Q: The target is a TnpC family mobilizable transposon protein from Porphyromonas: MAPKSIEPEFIQEIRVNQQRKQSDKSKEKLEIAISYTQHEFAPYVSDDDLKELCQHITAYSEGNILQNPQPVRVVKLTSLDLYHFGWNIWKHFSIGKQDEVALFLKLVFAEALKDVEPDTIKSHLKDEEQKGLIKIQKRLLE

The starting binder is a nanobody, numbered sequentially: EVQLVESGGGLVQAGGSLRLSCVASGITDPLETMAWYRQPPGNERDWVATILPFMDLYADSVKGRFTVSRDNAKNTLYLQMNSLEPEDTATYYCWDRERRIWGQGTLVTVSS

Here is the predicted structure of the unmutated complex.
């Protein structure tokens, strides 16, 4: 069967289908990031704060940083752990600059990072890759 | 050993509905992140929906038509599929992310 002639509506359907597939892949990446986040943070945050953190990750995956008046509170994690988490998330989504993930960390973990400026966070995201409770991961598991 | 077994597939006319089930057996820990994937004939496996402890995620192609849910007492994941279209024809697989196991699949055929 010969393909249908190229109609404007046929070309637009191709575009819509490709946009849909890209969006679906982005949501699949979000699923991986949320699962990773829940497993890494479950021992160190309350259930309510973990839900809040997942909402922040969702917004980040869409290119947004939520302005949340209540920061996510962690126990036992250090700045290094949060830097590593930020690097892992930034690498996983590959949708923005490290400046943006540094701002994300500063806002989300405002209490833990209250004395650290975003530029400092950015410059140390990958420090001491093999240390800490949260370690650098080149690829989040699918 | 942990196993995932899908059921509920079959032949349905376009516009119809099916509910798929995925029963997990042999588990000792609660189910956490579970997903549905589908593989159309001759194509790659595509993500459909994921249920996580605090949220559900859907592929754009099924959003508004499909609903994922679970019954923890029965260790069962569900996929309610409404307004089915021929493009939904596929083998549907259940996936447990934490254990990295797949079910064997259940075939859904949507006729026009």
């Amino acid at each position: 069967m010969a393909p249908k002639s190229i109609e404007p509506e046929f070309i637009q359907e191709i575009r819509v289908n490709q946009q849909r597939k890209q969006s679906d892949k982005s949501k699949e990446k979000l699923e991986i990031a949320i699962s990773y986040t829940q497993h890494e943070f479950a021992p160190y945050v309350s259930d309510d704060d973990l839900k809040e953190l997942c909402q922040h990750i969702t917004a980040y995956s869409e290119g947004n940083i939520l302005q949340n008046p209540q920061p996510v509170r962690v126990v036992k994690l250090t700045s290094l752990d949060l830097y590593h988490f930020g690097w892992n998330i930034w690498k996983h989504f590959s949708i923005g600059k490290q400046d943006e993930v540094a701002l994300f960390l500063k806002l989300v973990f405002a209490e833990a990072l209250k004395d650290v400026e975003p530029d400092t966070i950015k410059s140390h995201l990958k420090d001491e890759e093999q240390k800490g409770l949260i370690k650098i991961q080149k690829r989040l598991l699918e | 050993e942990v196993q995932l077994v899908e059921s509920g597939g079959g032949l349905v006319q376009a516009g119809g509905s099916l509910r798929l089930s995925c029963v997990a057996s042999g588990i000792t820990d609660p189910l956490e992140t579970m997903a549905w994937y589908r593989q159309p004939p001759g194509n790659e496996r595509d993500w459909v929906a994921t249920i996580l402890p605090f949220m559900d995620l859907y592929a754009d192609s099924v959003k508004g038509r499909f609903t994922v849910s679970r019954d923890n007492a029965k260790n069962t994941l569900y996929l309610q599929m409404n307004s089915l279209e021929p493009e939904d024809t596929a083998t549907y697989y259940c996936w447990d992310r934490e254990r990295r196991i797949w079910g064997q699949g259940t075939l859904v055929t949507v006729s026009s």

A: Every structure and outcome here is a model's prediction, untested by experiment.

Q: Suppose someone swapped Glu32Lys/Leu57Asp into the binder. Would that be an upgrade?

A: No, a large predicted downgrade, with no reliable pose. In the starting design, CDR1's Glu32 hydrogen-bonds to target His39, and CDR2's Leu57 rests against target Leu30 and Glu31. Aspartate may be repelled by Glu31, though either mutation could be responsible.

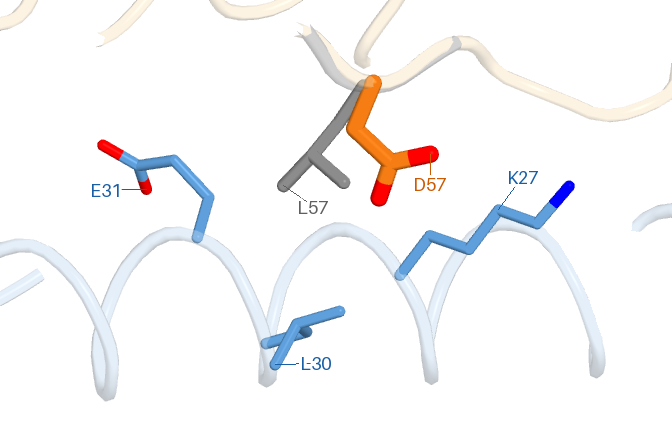
Leu57Asp overlaid on the earlier pose near Lys27, Leu30 and Glu31, with the old side chain gray, the new one orange and target residues blue. Each close-up shows one of several predicted models, with close polar atoms joined by dashes; the discussion ignores those that don't recur across predictions.

Q: What's the likely effect of Phe54Tyr/Arg97Asp?

A: Likely a large loss, with no dependable pose. Binder Phe54 lies against target Asp47, Leu50 and Lys51. Arg97, in CDR3, forms a salt bridge with target Glu31 and hydrogen-bonds to the backbone of Leu141 and Glu142. Reversing its charge plausibly turns attraction into repulsion.

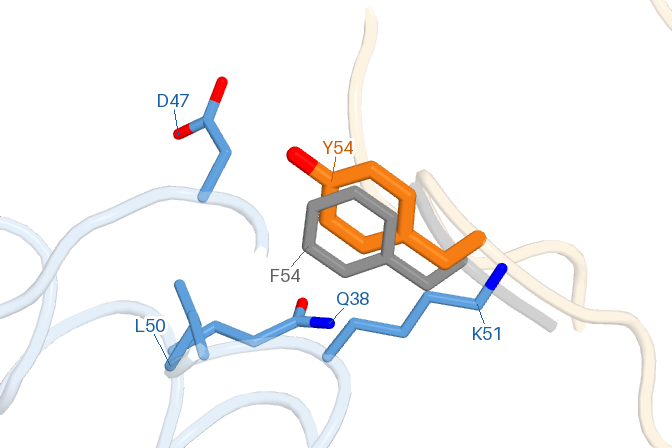
Phe54Tyr overlaid on the earlier pose near target Gln38, Asp47, Leu50 and Lys51.

Q: Is predicted binding gained or reduced with Leu57Val/Tyr58Gln?

A: Reduced, the model predicts. The shorter Val57 meets target Lys27 instead of Leu30 and Glu31, while Gln58 only grazes Lys27, lacking Tyr58's backbone hydrogen bond. Binder residues 32, 33 and 55 also lose contacts, suggesting a looser fit.

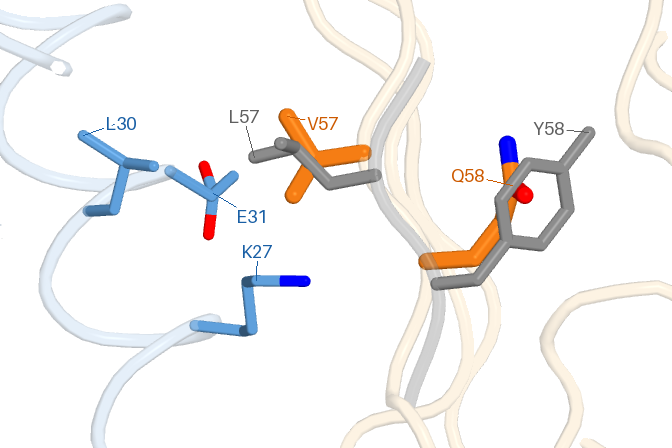
Leu57Val/Tyr58Gln beside target Lys27, Leu30 and Glu31.

Q: Is the Ala59Gln/Arg97Ile variant predicted to bind less well than the starting design?

A: Yes, much weaker binding is predicted, and the pose is uncertain. Binder Ala59 sits against target Asp24, where glutamine may be crowded, and isoleucine cannot replace Arg97's salt bridge.

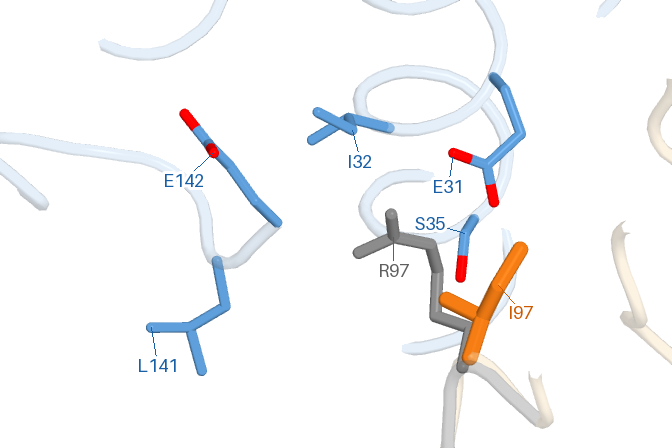
Arg97Ile overlaid on the earlier pose near target Glu31, Ile32, Ser35, Leu141 and Glu142.

Q: Suppose Glu32Ile/Met34Ile were introduced. What would happen to predicted binding?

A: It would likely improve greatly, and this becomes the parent sequence, the best so far, on which further trials build. Glu32's hydrogen bond to target His39 disappears, and neither isoleucine steadily touches the target. Elsewhere, binder Thr50 gains a hydrogen bond to target Glu31, Trp47 shifts from Asp24 to Glu31, and Asp60 settles against Ser23, while Thr33 and Leu57 lose some packing. The benefit may be indirect, through CDR1's shape.

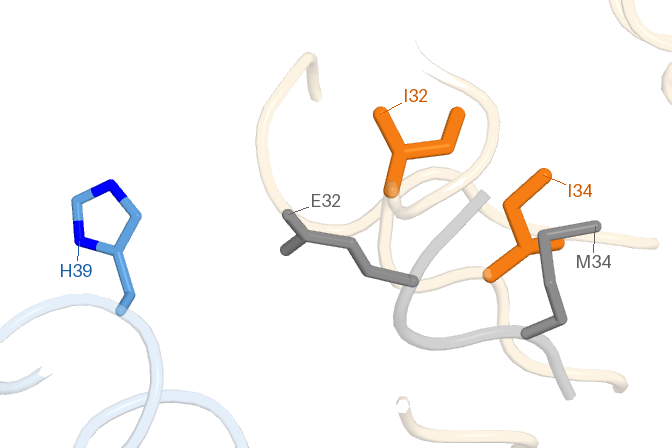
Glu32Ile/Met34Ile with target His39.

Q: Would swapping in Asp29Glu/Ile32Glu be an upgrade?

A: No, a predicted downgrade. Neither CDR1 position holds a steady contact before or after, yet those gains at binder Thr50, Trp47 and Asp60 are undone. Since Ile34 remains, this hints that Ile32 matters, although Asp29Glu clouds the comparison.

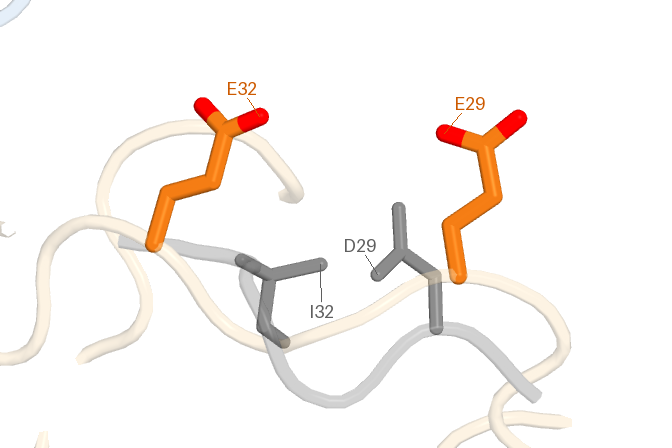
Asp29Glu/Ile32Glu, with no target residue close enough to draw.

Q: What's the likely effect of Phe54Leu/Arg100Gly?

A: Likely a large loss, leaving no trustworthy pose. In the parent sequence, Phe54 nestles against target Leu50, Lys51 and Cys54, while CDR3's Arg100 only brushes Leu141 and Glu142. Leucine may fill the ring's space poorly, or glycine may loosen CDR3.

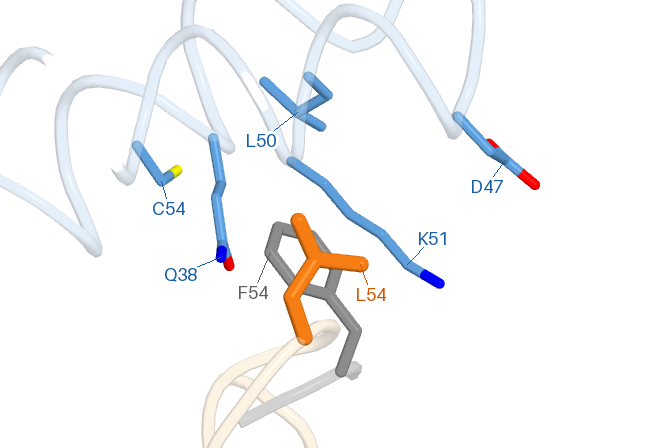
Phe54Leu overlaid on the earlier pose near target Gln38, Asp47, Leu50, Lys51 and Cys54.

Q: Is modelled binding gained or reduced with Thr50Ile/Arg100Ile?

A: Sharply reduced in the prediction, with no settled pose. Isoleucine lacks the hydroxyl that binder Thr50 offers target Glu31 and would put a greasy group against that charge. This seems likelier to matter than Arg100's faint contacts, but the mutations are not separated.

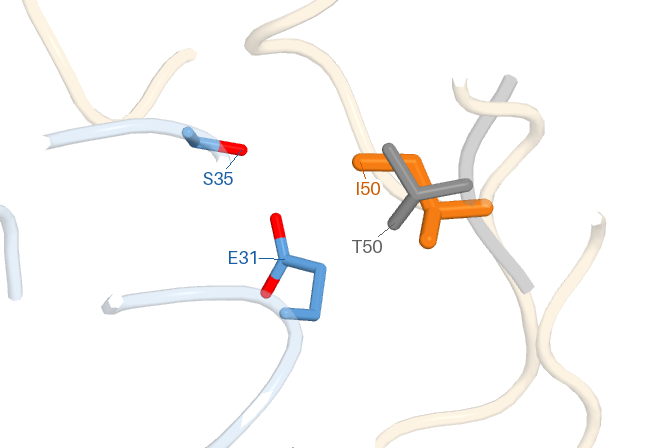
Thr50Ile beside target Glu31 and Ser35.

Q: Is Leu52Val/Arg100Glu expected to bind less well than the parent sequence?

A: Yes, far weaker binding is predicted. The pose shifts: binder residue 52 trades target Ile34 for Gln38, Thr50 loses its hydrogen bond to Glu31, and Glu100 makes no lasting contact. Valine may be too short, and glutamate may be unwelcome near target Glu142.

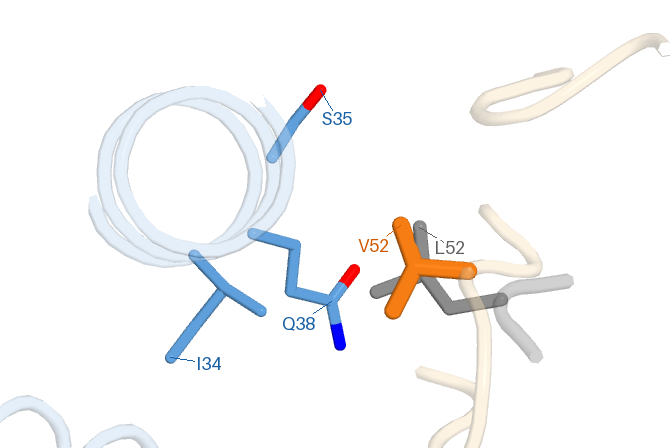
Leu52Val beside target Ile34, Ser35 and Gln38.

Q: Suppose Glu98Lys/Arg100His were introduced. What would happen?

A: Probably little change, so the parent sequence stays. Before and after, binder residue 98 skims target His39, and residue 100 skims Leu141 and Glu142. Such marginal contact may explain why even a charge reversal is tolerated.

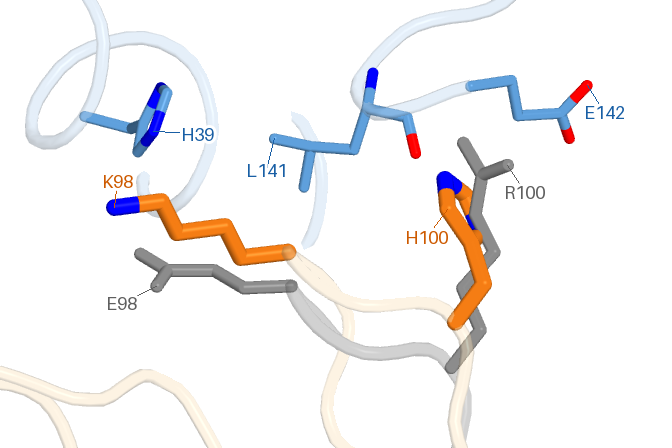
Glu98Lys/Arg100His near target His39, Leu141 and Glu142.

Q: Suppose someone swapped in Pro53Leu/Arg100Trp. Would that be an upgrade?

A: No, a predicted downgrade. Leu53 keeps proline's contact with target Gln38 and adds a backbone hydrogen bond, while Trp100 bonds to the target's Leu141 backbone and leans on Glu142. However, binder Trp47 and Thr50 lose interactions with Glu31, and Asp60 loses packing against Ser23, which may outweigh the additions.

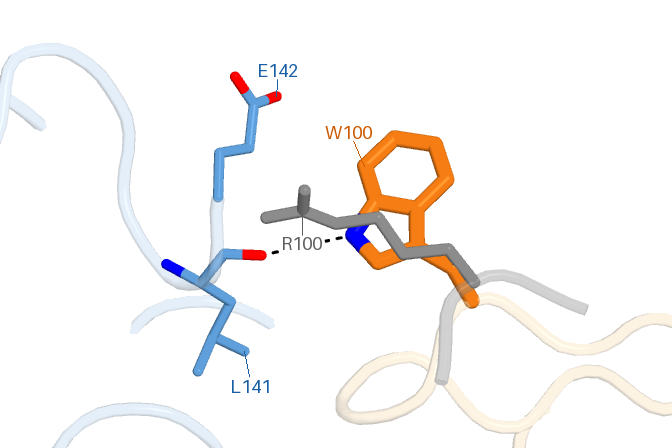
Arg100Trp beside target Leu141 and Glu142.

Q: What's the likely effect of Glu98Arg/Arg100Asn?

A: Likely no real change, and neither mutation is kept. Arg98 lies more fully against target His39, while Asn100 gives up the light touch on Leu141 and Glu142. Arginine appears dispensable at binder position 100.

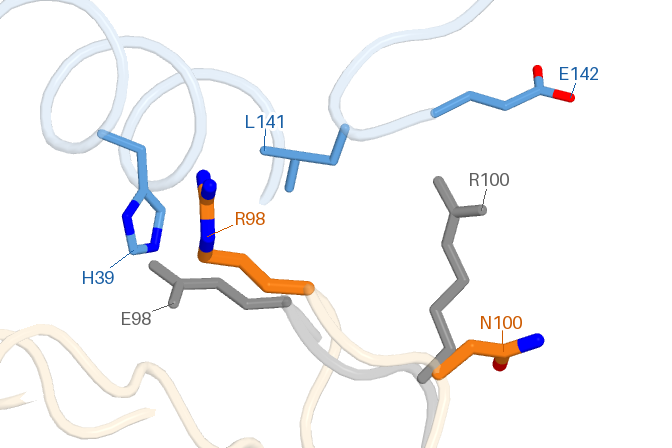
Glu98Arg/Arg100Asn near target His39, Leu141 and Glu142.

Q: Is computed binding gained or reduced with Pro53Leu/Glu98Tyr?

A: Gained, by prediction, making this the new parent sequence. Leu53 again adds its backbone hydrogen bond to target Gln38, and Tyr98's broad ring spans His39 and Leu141, where glutamate scarcely reached His39. Binder Thr33 and Leu57 gain packing, though Asp60 loses some and Ser61 loses hydrogen bonds to target Asp24. Leu53's different outcome alongside Trp100 suggests that the accompanying mutation matters.

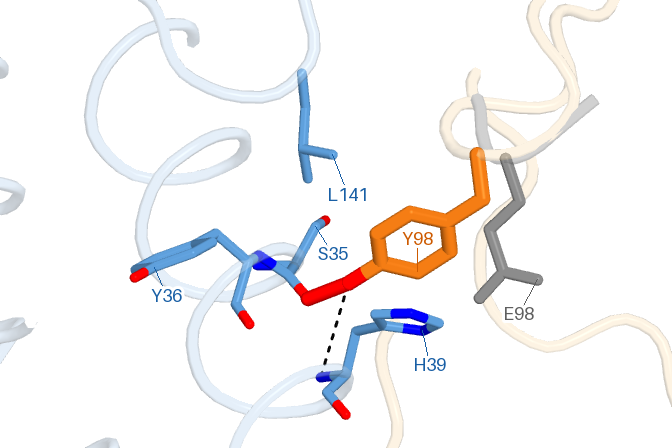
Glu98Tyr among target Ser35, Tyr36, His39 and Leu141.

Q: Is Leu53Ile/Tyr98Lys predicted to bind less well than the parent sequence?

A: No, comparable binding is expected, and the parent sequence stands. Ile53 preserves the interactions with target Gln38, while Lys98 keeps His39 but loses Leu141. New contacts from binder Phe54 to target Asp47 and Ser61 to Asp24 may compensate, so tyrosine does not look essential.

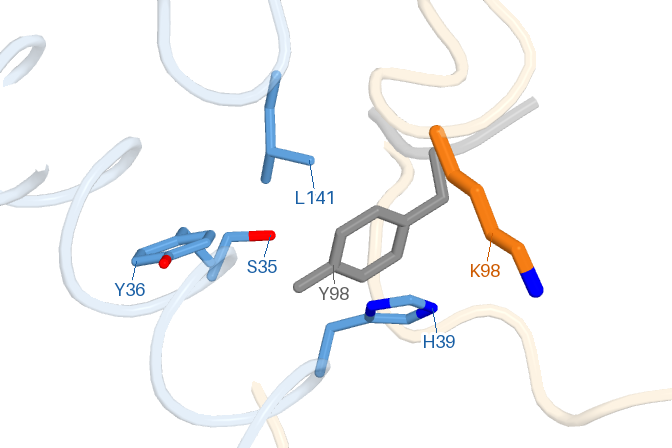
Tyr98Lys among target Ser35, Tyr36, His39 and Leu141.

Q: Suppose Leu57Arg/Arg97Lys were introduced. What would happen?

A: Binding is predicted to weaken greatly, with no convincing pose. Binder Arg97 pairs with target Glu31 and lies against Ile32 and Leu141; lysine keeps the charge but lacks arginine's flat, branched tip. Arg57 may also suit target Leu30 poorly, so either could be at fault.

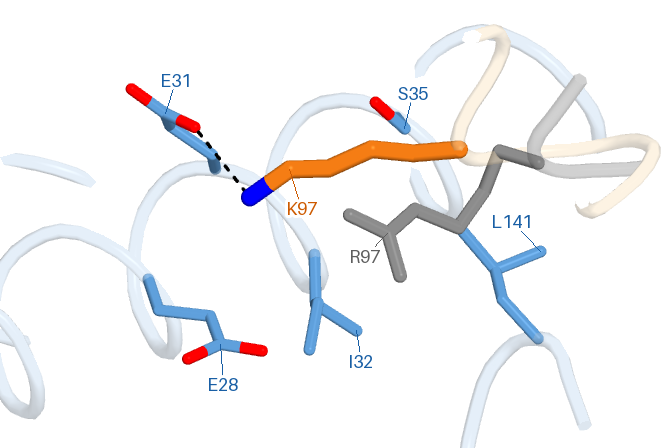
Arg97Lys overlaid on the earlier pose near target Glu28, Glu31, Ile32, Ser35 and Leu141.

Q: Which design is best overall?

A: The one carrying Glu32Ile/Met34Ile/Pro53Leu/Glu98Tyr, predicted to bind far better than the start, with a confidently modelled interface: EVQLVESGGGLVQAGGSLRLSCVASGITDPLITIAWYRQPPGNERDWVATILLFMDLYADSVKGRFTVSRDNAKNTLYLQMNSLEPEDTATYYCWDRYRRIWGQGTLVTVSS

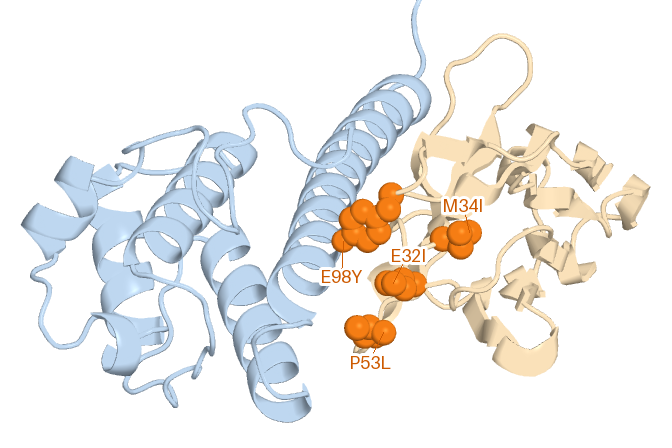
The final complex, with the target pale blue, the binder pale orange and changed side chains as orange spheres.

Q: What does this target want from a binder?

A: The predictions favor surrounding target Glu31 with binder Arg97 for a salt bridge, a small polar Thr50, and Leu57, which also covers Leu30. They favor hydrophobic CDR2 side chains along the helices: Leu52 on target Ile34, Phe54 on Leu50 and Lys51, and leucine or isoleucine at 53 by Gln38. In the framework, aromatic Tyr37 and Trp47 meet target Glu28 and acidic Asp60 pairs with Lys27, though no trial varies them.

The isoleucine pair at binder positions 32 and 34 is favored, apparently indirectly. Position 98 accepts tyrosine or lysine against target His39, and position 100 tolerates some polar replacements. Because mutations come in pairs, individual blame is uncertain, but the predictions argue against replacing Arg97 or Phe54, shortening Leu52, shortening or charging Leu57, making position 50 greasy, or adding peripheral contacts at the expense of those around target Glu31.